Target, the DUF4325 domain-containing protein from Spiribacter: MTSAIKPEGSDLASRATGAALRESIEQSARDDGLATVDLSGVQTLAESFADEAFGVLALRHGVDWVVEHVEFHGASEAVLTTIARVIDRRYPVEVA
Binder at the start, a 90-residue minibinder: MAAAAAGRDELGDEEGRAEARLEFIKLIRRLFILKSEIDLLKEEYEELEASGEFTEEEQEEFEEHFKELEEMRREYREARRKAREAEEAQ

Folding the sequences together gives this model.
């Protein structure tokens, strides 16, 4: 059984905390094939935190990988929209 | 009206990019929602299969949701391709 990853602290705006979450996600995906991120109770995500945690994931692994290996638990529509926005920002539109 | 057309071209490029991003963001959000629903169904499916209570109707429903996820992944790839082509046309 995979334990959900809960971002620690009230500082869901720091890049350091975002990078720590990203590393936990990558480890869970490697170890268990799935990372479950518990975002229940999160009302807003700072864009810098979201980009470091999830945008860099999409850059490193691709969007398909994130959809397949990361599950968001309890996330509001607003939080999911922020996550989607940072993922889209890292989509390689510069290749052409 | 040439000045308006020129200004519209620049405004149209930025609006076109914004519209493509919005559509892309919506699609990514839908993929995460659908994935979460399928994961919940997988848990229920495994319980029913273990208990021997899994009906043919329930199996068909699970397969339909899985088919919907795969179709959505195709829609995502297509939207990605269209966004890239729109940017190359600029």
């Amino acid at each position: 059984m995979t334990s959900a990853i809960k971002p620690e602290g009230s500082d869901l705006a720091s890049r350091a905390t975002g990078a720590a979450l990203r590393e936990s996600i990558e480890q869970s995906a490697r170890d268990d094939g799935l990372a479950t991120v518990d975002l229940s109770g999160v009302q807003t995500l700072a864009e810098s935190f979201a980009d470091e945690a999830f945008g860099v994931l999409a850059l490193r692994h691709g969007v398909d990988w994130v959809v397949e290996h990361v599950e968001f638990h309890g996330a509001s529509e607003a939080v999911l929209t922020t996550i989607a926005r940072v993922i889209d920002r890292r989509y390689p539109v510069e290749v052409a | 009206m040439a000045a308006a057309a020129a200004g519209r071209d620049e405004l149209g490029d930025e609006e076109g990019r914004a519209e493509a991003r919005l559509e892309f963001i919506k699609l990514i959000r839908r993929l995460f929602i659908l994935k979460s629903e399928i994961d919940l169904l997988k848990e229920e499916y495994e319980e029913l299969e273990a208990s021997g209570e899994f009906t043919e109707e329930e199996q068909e429903e699970f397969e339909e949701h899985f088919k919907e996820l795969e179709e959505m992944r195709r829609e995502y790839r297509e939207a990605r391709r269209k966004a890239r082509e729109a940017e190359e046309a600029q």
The verdicts below rest on computed structures and predicted interface scores; nobody has measured an affinity here.

Scored the Phe32Tyr, Glu87Val variant against the baseline, which is the starting design; predicted effect on binding: detrimental. Phe32 is on the binder's first helix and Glu87 is near the end of its second. Tyrosine keeps the aromatic ring but adds a polar hydroxyl, while valine trades a negative charge for a small greasy side chain. Neither the baseline nor the variant has a placement on the target that can be trusted, so no contacts are available to explain the drop or to divide it between the two substitutions. The baseline stays as it is.

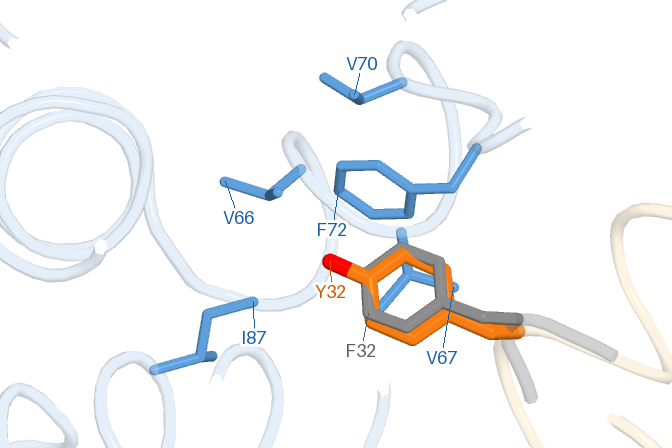
Close-up of Phe32Tyr near target residues Val66, Val67, Val70, Phe72 and Ile87, with the old side chain in gray, the new one in orange and the target's residues in blue. The close-ups each come from a single predicted structure, whose polar contacts are dashed; some don't hold up in repeat predictions, and the text doesn't count them.

Now, when it comes to Phe32Asn with Ser36Arg, predicted binding to the target gets worse. Both positions are on the first helix, about one turn apart. Asparagine replaces a large aromatic ring with a small polar group, and arginine puts a long positive side chain where a short hydroxyl was. The binder's placement is again uncertain before and after, so the contacts give no reason. The starting design is still the baseline.

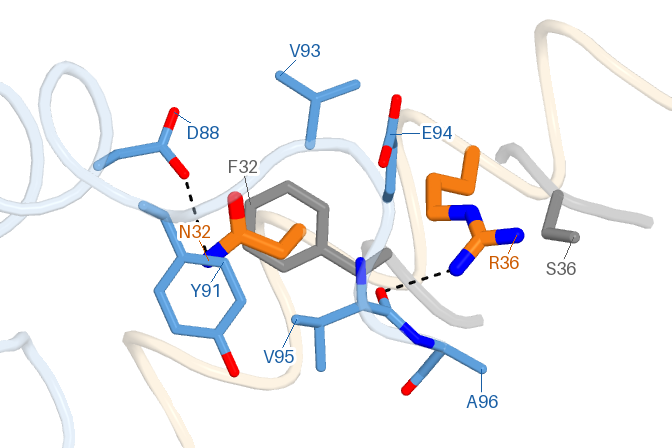
Close-up of Phe32Asn and Ser36Arg, with the old binder laid onto the new pose and target residues Asp88, Tyr91, Val93, Glu94, Val95 and Ala96 drawn.

Bottom line on Ile25Lys plus Arg73Tyr: poorer predicted binding. Ile25 is on the first helix, and lysine there swaps a hydrophobic side chain for a charged one. Arg73 is on the second helix, and tyrosine there removes a positive charge in favor of an aromatic ring. With no reliable pose on either side of the comparison, the cause stays open. The baseline does not change.

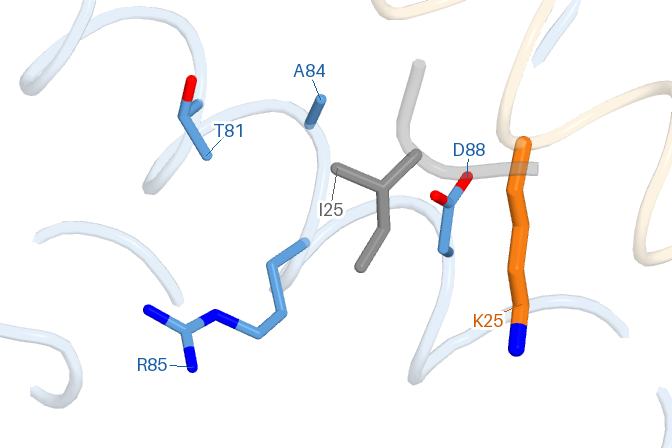
Close-up of Ile25Lys near target residues Thr81, Ala84, Arg85 and Asp88.

In the Leu31Glu, Glu46Tyr variant, the interaction with the target is strengthened, according to the prediction. Both substitutions are on the first helix. This variant has contacts that can be read: Glu31 rests against the target's Val67, while Tyr46 finds no lasting partner. Since the baseline has no dependable pose, there are no old contacts to compare, and a glutamate lying beside a valine does not itself explain a gain over leucine. Both substitutions are carried forward, and this variant becomes the baseline.

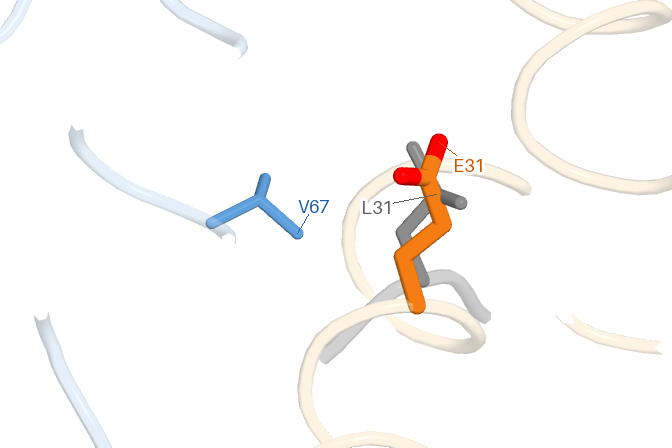
Close-up of Leu31Glu near target residue Val67.

Scored the Asp39Gly, Lys42Arg variant; predicted effect on binding: strongly beneficial. In the baseline, the binder's Asp39 lies against the target's Glu71, with two negative charges close together, and Lys42 has no stable contact. After the change, Gly39 only grazes Glu71 and His73, and Arg42 forms a salt bridge with Glu71. The binder's Lys35 now also settles against Glu71. A likely reason is that an acidic spot on the target now faces positive charge instead of negative, though the two substitutions cannot be credited separately. Both are kept in the new baseline.

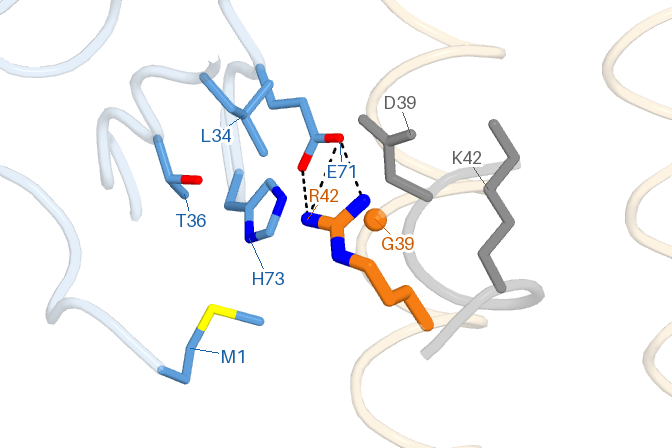
Close-up of Asp39Gly and Lys42Arg near target residues Met1, Leu34, Thr36, Glu71 and His73.

Now, when it comes to Arg17Val with Arg80Asp, predicted binding gets worse. Arg17, on the first helix, has no steady contact before or after. Arg80, on the second helix, lies along the target's Val63 and forms a salt bridge with Asp64; Asp80 keeps only a slight contact with Tyr91. Elsewhere the binder's Ile28 gains contact with Asp88, and Leu40 with His73, but the prediction still falls. The loss probably reflects the reversed charge at position 80, which can no longer pair with Asp64. The baseline is retained.

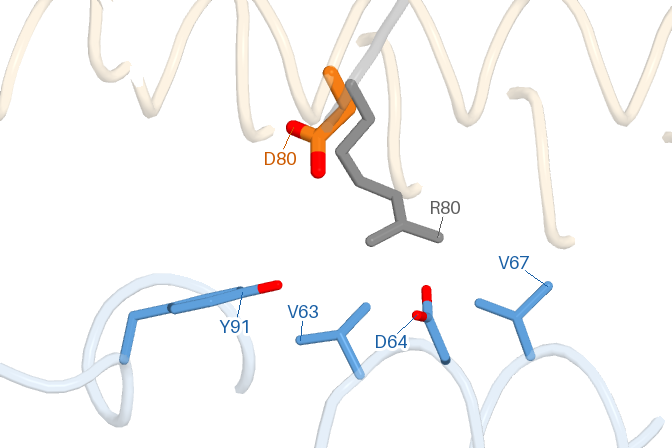
Close-up of Arg80Asp near target residues Val63, Asp64, Val67 and Tyr91.

Bottom line on Phe32Leu plus Lys35Leu: much poorer predicted binding. In the baseline, Phe32 nestles among the target's Val66, Val67, Phe72 and Ile87. Lys35 lies against Glu68 and Glu71, and its side chain hydrogen-bonds to the backbone of Glu68. In the variant the confident placement is gone, so neither leucine has contacts to report. Leucine is greasy but has no aromatic ring, and at position 35 it has no charge to offer the target's acids; either loss could matter. The baseline stands.

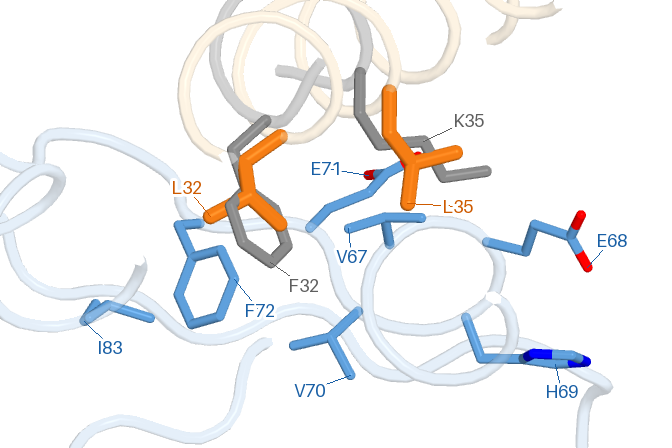
Close-up of Phe32Leu and Lys35Leu near target residues Val67, Glu68, His69, Val70, Glu71, Phe72 and Ile83.

In the Gly39Ala, Arg73Ile variant, the interaction with the target is greatly weakened, by prediction. Ala39 sits more firmly against the target's His73 than Gly39 does. On the second helix, Arg73 loses its salt bridge with Glu68, and Ile73 finds no steady partner. Phe32 also loses Val66, and Arg80 loses Val63, while the side chain of Lys35 gains a hydrogen bond to the backbone of Val67. The missing charge pair at Glu68 is a plausible contributor, but alanine's part cannot be separated from it. The baseline is unchanged.

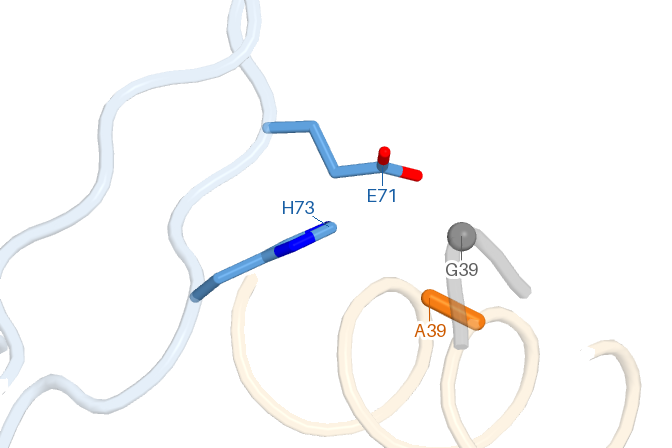
Close-up of Gly39Ala near target residues Glu71 and His73.

Scored the Phe32Arg, Leu40Tyr variant; predicted effect on binding: strongly detrimental. Phe32 fills the same hydrophobic site as before, formed by the target's Val66, Val67, Phe72 and Ile87, while Leu40 has only a light contact with His73. The variant has no dependable pose, so the new side chains cannot be placed. A charged arginine is a poor match for a greasy site, which may explain much of the fall, though Leu40Tyr is present too. The baseline remains in place.

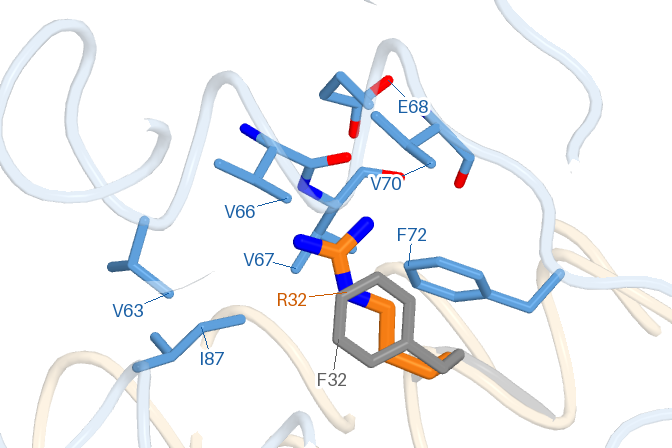
Close-up of Phe32Arg, with the variant laid onto the earlier design's pose and target residues Val63, Val66, Val67, Glu68, Val70, Phe72 and Ile87 drawn.

Now, when it comes to Lys35Val with Glu43Gln, predicted binding gets much worse. Val35 still leans on the target's Glu71 but gives up Glu68, including the hydrogen bond to its backbone. Gln43, also on the first helix, picks up a slight contact with His73 where Glu43 had nothing steady. The salt bridge between the binder's Arg73 and Glu68 disappears as well. Valine has neither the charge nor the hydrogen-bonding group of lysine, which probably contributes. The baseline is not replaced.

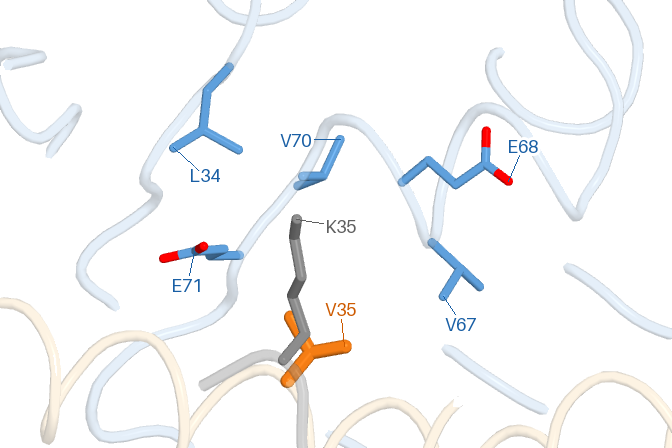
Close-up of Lys35Val near target residues Leu34, Val67, Glu68, Val70 and Glu71.

Bottom line on Glu10Gln plus Arg81Ala: predicted binding is about the same. Glu10, near the start of the chain, has no steady contact in either form. Arg81, on the second helix, forms a salt bridge with the target's Asp64, and Ala81 has no such partner. The binder's Arg80 also pairs with Asp64 in the baseline, which may be why the loss costs so little. Neither substitution is carried forward.

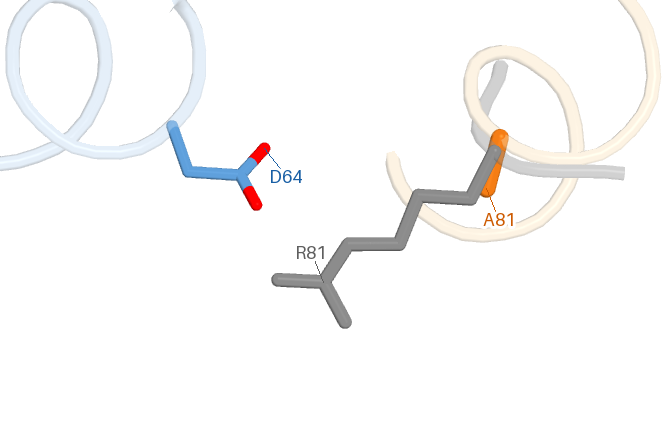
Close-up of Arg81Ala near target residue Asp64.

In the Glu31Phe, Glu88Tyr variant, the interaction with the target is greatly weakened, by prediction. Phe31 keeps the contact with the target's Val67 that Glu31 makes. At the end of the second helix, Glu88 has a hydrogen bond to Tyr91, and Tyr88 does not replace it. The binder's Tyr76 gains a hydrogen bond to Asp64, but Phe24 loses Asp88, Phe32 loses Val66 and Arg80 loses Val63. The broad loss of contacts fits the result, without showing which substitution sets it off. The baseline holds.

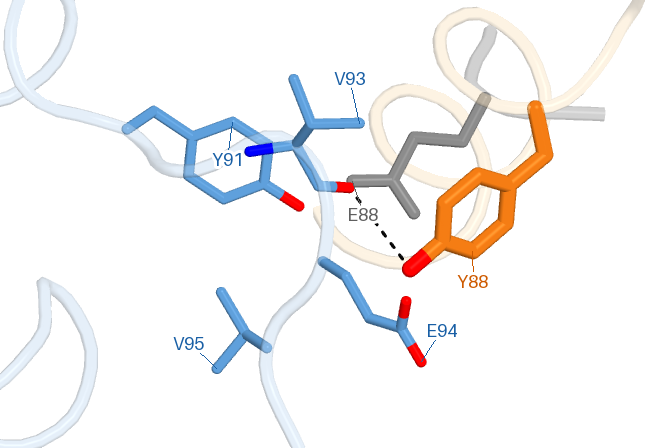
Close-up of Glu88Tyr near target residues Tyr91, Val93, Glu94 and Val95.

Scored the Phe24Ile, Glu87Leu variant; predicted effect on binding: beneficial. Phe24, on the first helix, lies against the target's Asp88 and Tyr91, whereas Ile24 has only a faint contact with Asp88. Position 87 has no steady partner as glutamate or as leucine. The salt bridge between the binder's Arg21 and Asp88 is also lost. The contacts therefore shrink while the prediction improves, and they do not explain why. Both substitutions enter the baseline.

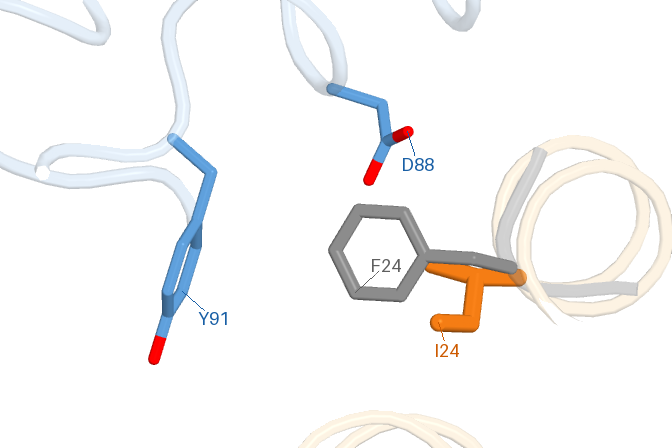
Close-up of Phe24Ile near target residues Asp88 and Tyr91.

Now, when it comes to Ile28Val with Ser36Met, predicted binding gets worse. Ile28 reaches the target's Val63, Ala84 and Asp88, while the smaller Val28 keeps only Ala84. Ser36 makes a side-chain hydrogen bond to the backbone of Phe72; Met36 lies against His73 instead. Arg21 regains its salt bridge with Asp88 and Leu40 gains contact with His73, yet the prediction still drops. Valine's shorter reach and methionine's inability to replace the hydroxyl's hydrogen bond may both count. The baseline stays put.

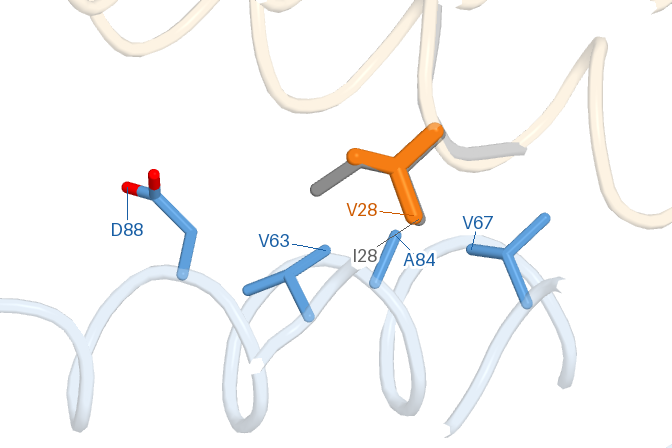
Close-up of Ile28Val near target residues Val63, Val67, Ala84 and Asp88.

Bottom line on Arg29His plus Tyr46Asp: poorer predicted binding. On the first helix, Arg29 lies along the target's Glu77, Leu80 and Thr81, with a salt bridge to Glu77 and a hydrogen bond to Thr81. His29 keeps contact with Glu77 and Leu80 but loses the salt bridge and everything at Thr81. Tyr46 rests on Met1 in the baseline, and Asp46 has no steady contact. Lys35 also lets go of Glu68. Histidine is shorter and less reliably charged than arginine, a likely part of the loss. The baseline continues.

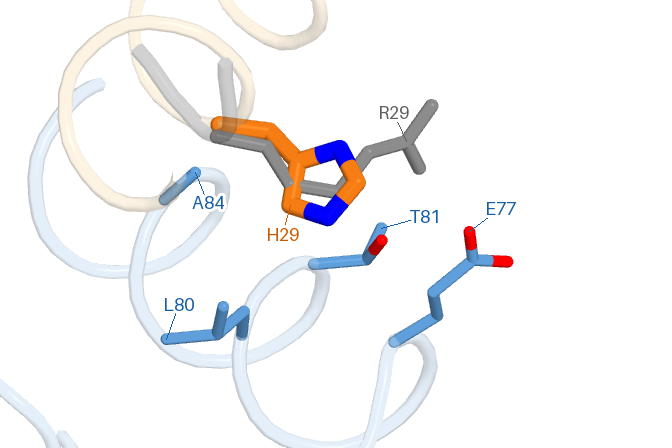
Close-up of Arg29His near target residues Glu77, Leu80, Thr81 and Ala84.

In the Arg29Met, Arg84Pro variant, the interaction with the target is greatly weakened, by prediction. Met29 still lies against the target's Leu80 and Thr81 but has no salt bridge with Glu77 and no hydrogen bond to Thr81. On the second helix, Arg84 pairs with Asp88 and touches Tyr91; Pro84 keeps only Tyr91. Ile24 and Arg80 gain contact with Tyr91, including a hydrogen bond from Arg80's backbone, without rescuing the prediction. Methionine has no charge for Glu77, and proline fits poorly within a helix, so both may contribute. The baseline is left alone.

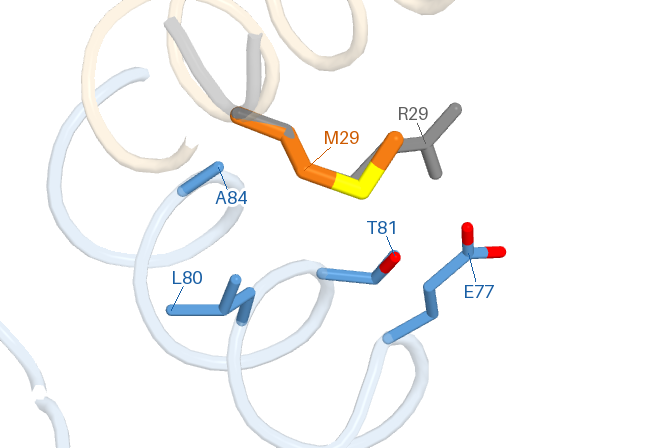
Close-up of Arg29Met near target residues Glu77, Leu80, Thr81 and Ala84.

Scored the Arg81His, Arg84Val variant; predicted effect on binding: beneficial. His81 exchanges the salt bridge with the target's Asp64 for a hydrogen bond and close contact with the same residue. Val84 gives up the salt bridge with Asp88 but stays against Tyr91. Meanwhile the binder's Arg21 forms a salt bridge with Asp88, and Arg80 gains a hydrogen bond to Tyr91. One reading is that Arg21 takes over the charge pairing that Arg84 leaves, freeing position 84 for a hydrophobic side chain. Both substitutions join the baseline.

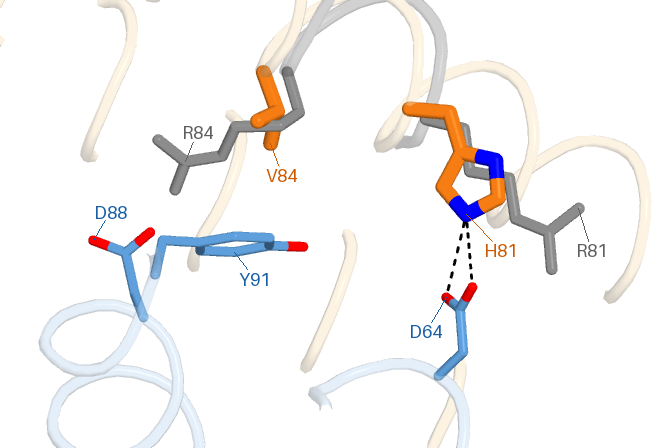
Close-up of Arg84Val and Arg81His near target residues Asp64, Asp88 and Tyr91.

Now, when it comes to Glu70Arg with Arg77Met, predicted binding stays about where it was. Both positions are on the second helix. Position 70 has no steady contact in either form. Arg77 forms a salt bridge with the target's Asp64, while Met77 only brushes Glu68. Arg80 and His81 also hold Asp64 in the baseline, which may cushion the loss. Neither substitution is adopted.

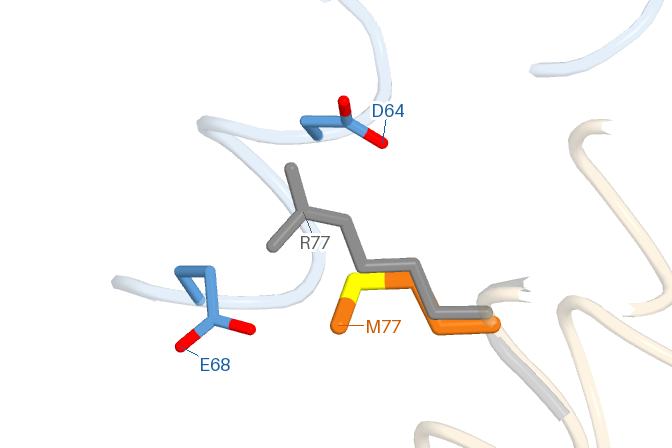
Close-up of Arg77Met near target residues Asp64 and Glu68.

The baseline at this point is the best design overall, predicted to bind far better than the starting one. It carries Phe24Ile, Leu31Glu, Asp39Gly, Lys42Arg, Glu46Tyr, Arg81His, Arg84Val and Glu87Leu.

Final design: MAAAAAGRDELGDEEGRAEARLEIIKLIRREFILKSEIGLLREEYYELEASGEFTEEEQEEFEEHFKELEEMRREYREARHKAVEALEAQ

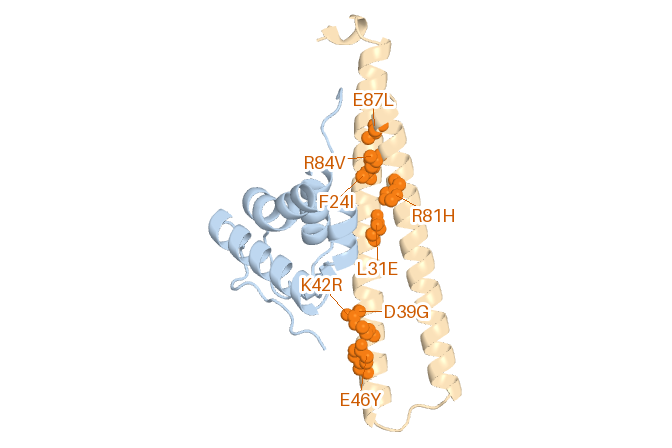
The whole final complex, with the target in pale blue, the binder in pale orange and the side chains that differ from the start as orange spheres.

What the predictions favor for this target is a first helix with a greasy center and basic residues around it. Position 32 needs phenylalanine, set among the target's Val66, Val67, Phe72 and Ile87: tyrosine, asparagine, leucine and arginine all fare worse, though each is tried with a second substitution. Isoleucine suits positions 25 and 28, which face the target's helix around Ala84 and Asp88; lysine at 25 and valine at 28 both come with losses.

The surrounding target surface is rich in acids, and the predictions favor meeting them with positive charge. Lys35 serves Glu68 and Glu71, Arg29 serves Glu77, Arg42 serves Glu71, Arg73 serves Glu68 and Arg21 serves Asp88. Uncharged replacements at 35, 29 and 73 accompany poorer predictions, as does histidine at 29. Asp64 is more forgiving: Arg77, Arg80 and His81 share it, and losing the partner at 77 or 81 alone changes little. Aspartate at 80, however, accompanies a loss. Position 36 favors a small serine that can hydrogen-bond to the backbone of Phe72; arginine and methionine both do worse there, again in company.

At position 39, glycine works well beside Arg42, while aspartate puts negative charge next to Glu71. Alanine at 39 appears only together with the loss of Arg73, so its own effect is unknown. Valine at 84 suits Tyr91 when Arg21 covers Asp88, while proline there is a risk. The gains that arrive with Glu31, Tyr46, Ile24 and Leu87 are not explained by their contacts and are safer treated as observations than as rules.

The main things to avoid are polar or charged side chains in the Phe32 site, acidic side chains facing the target's acids, and the removal of a basic residue that has no neighbor to share its work.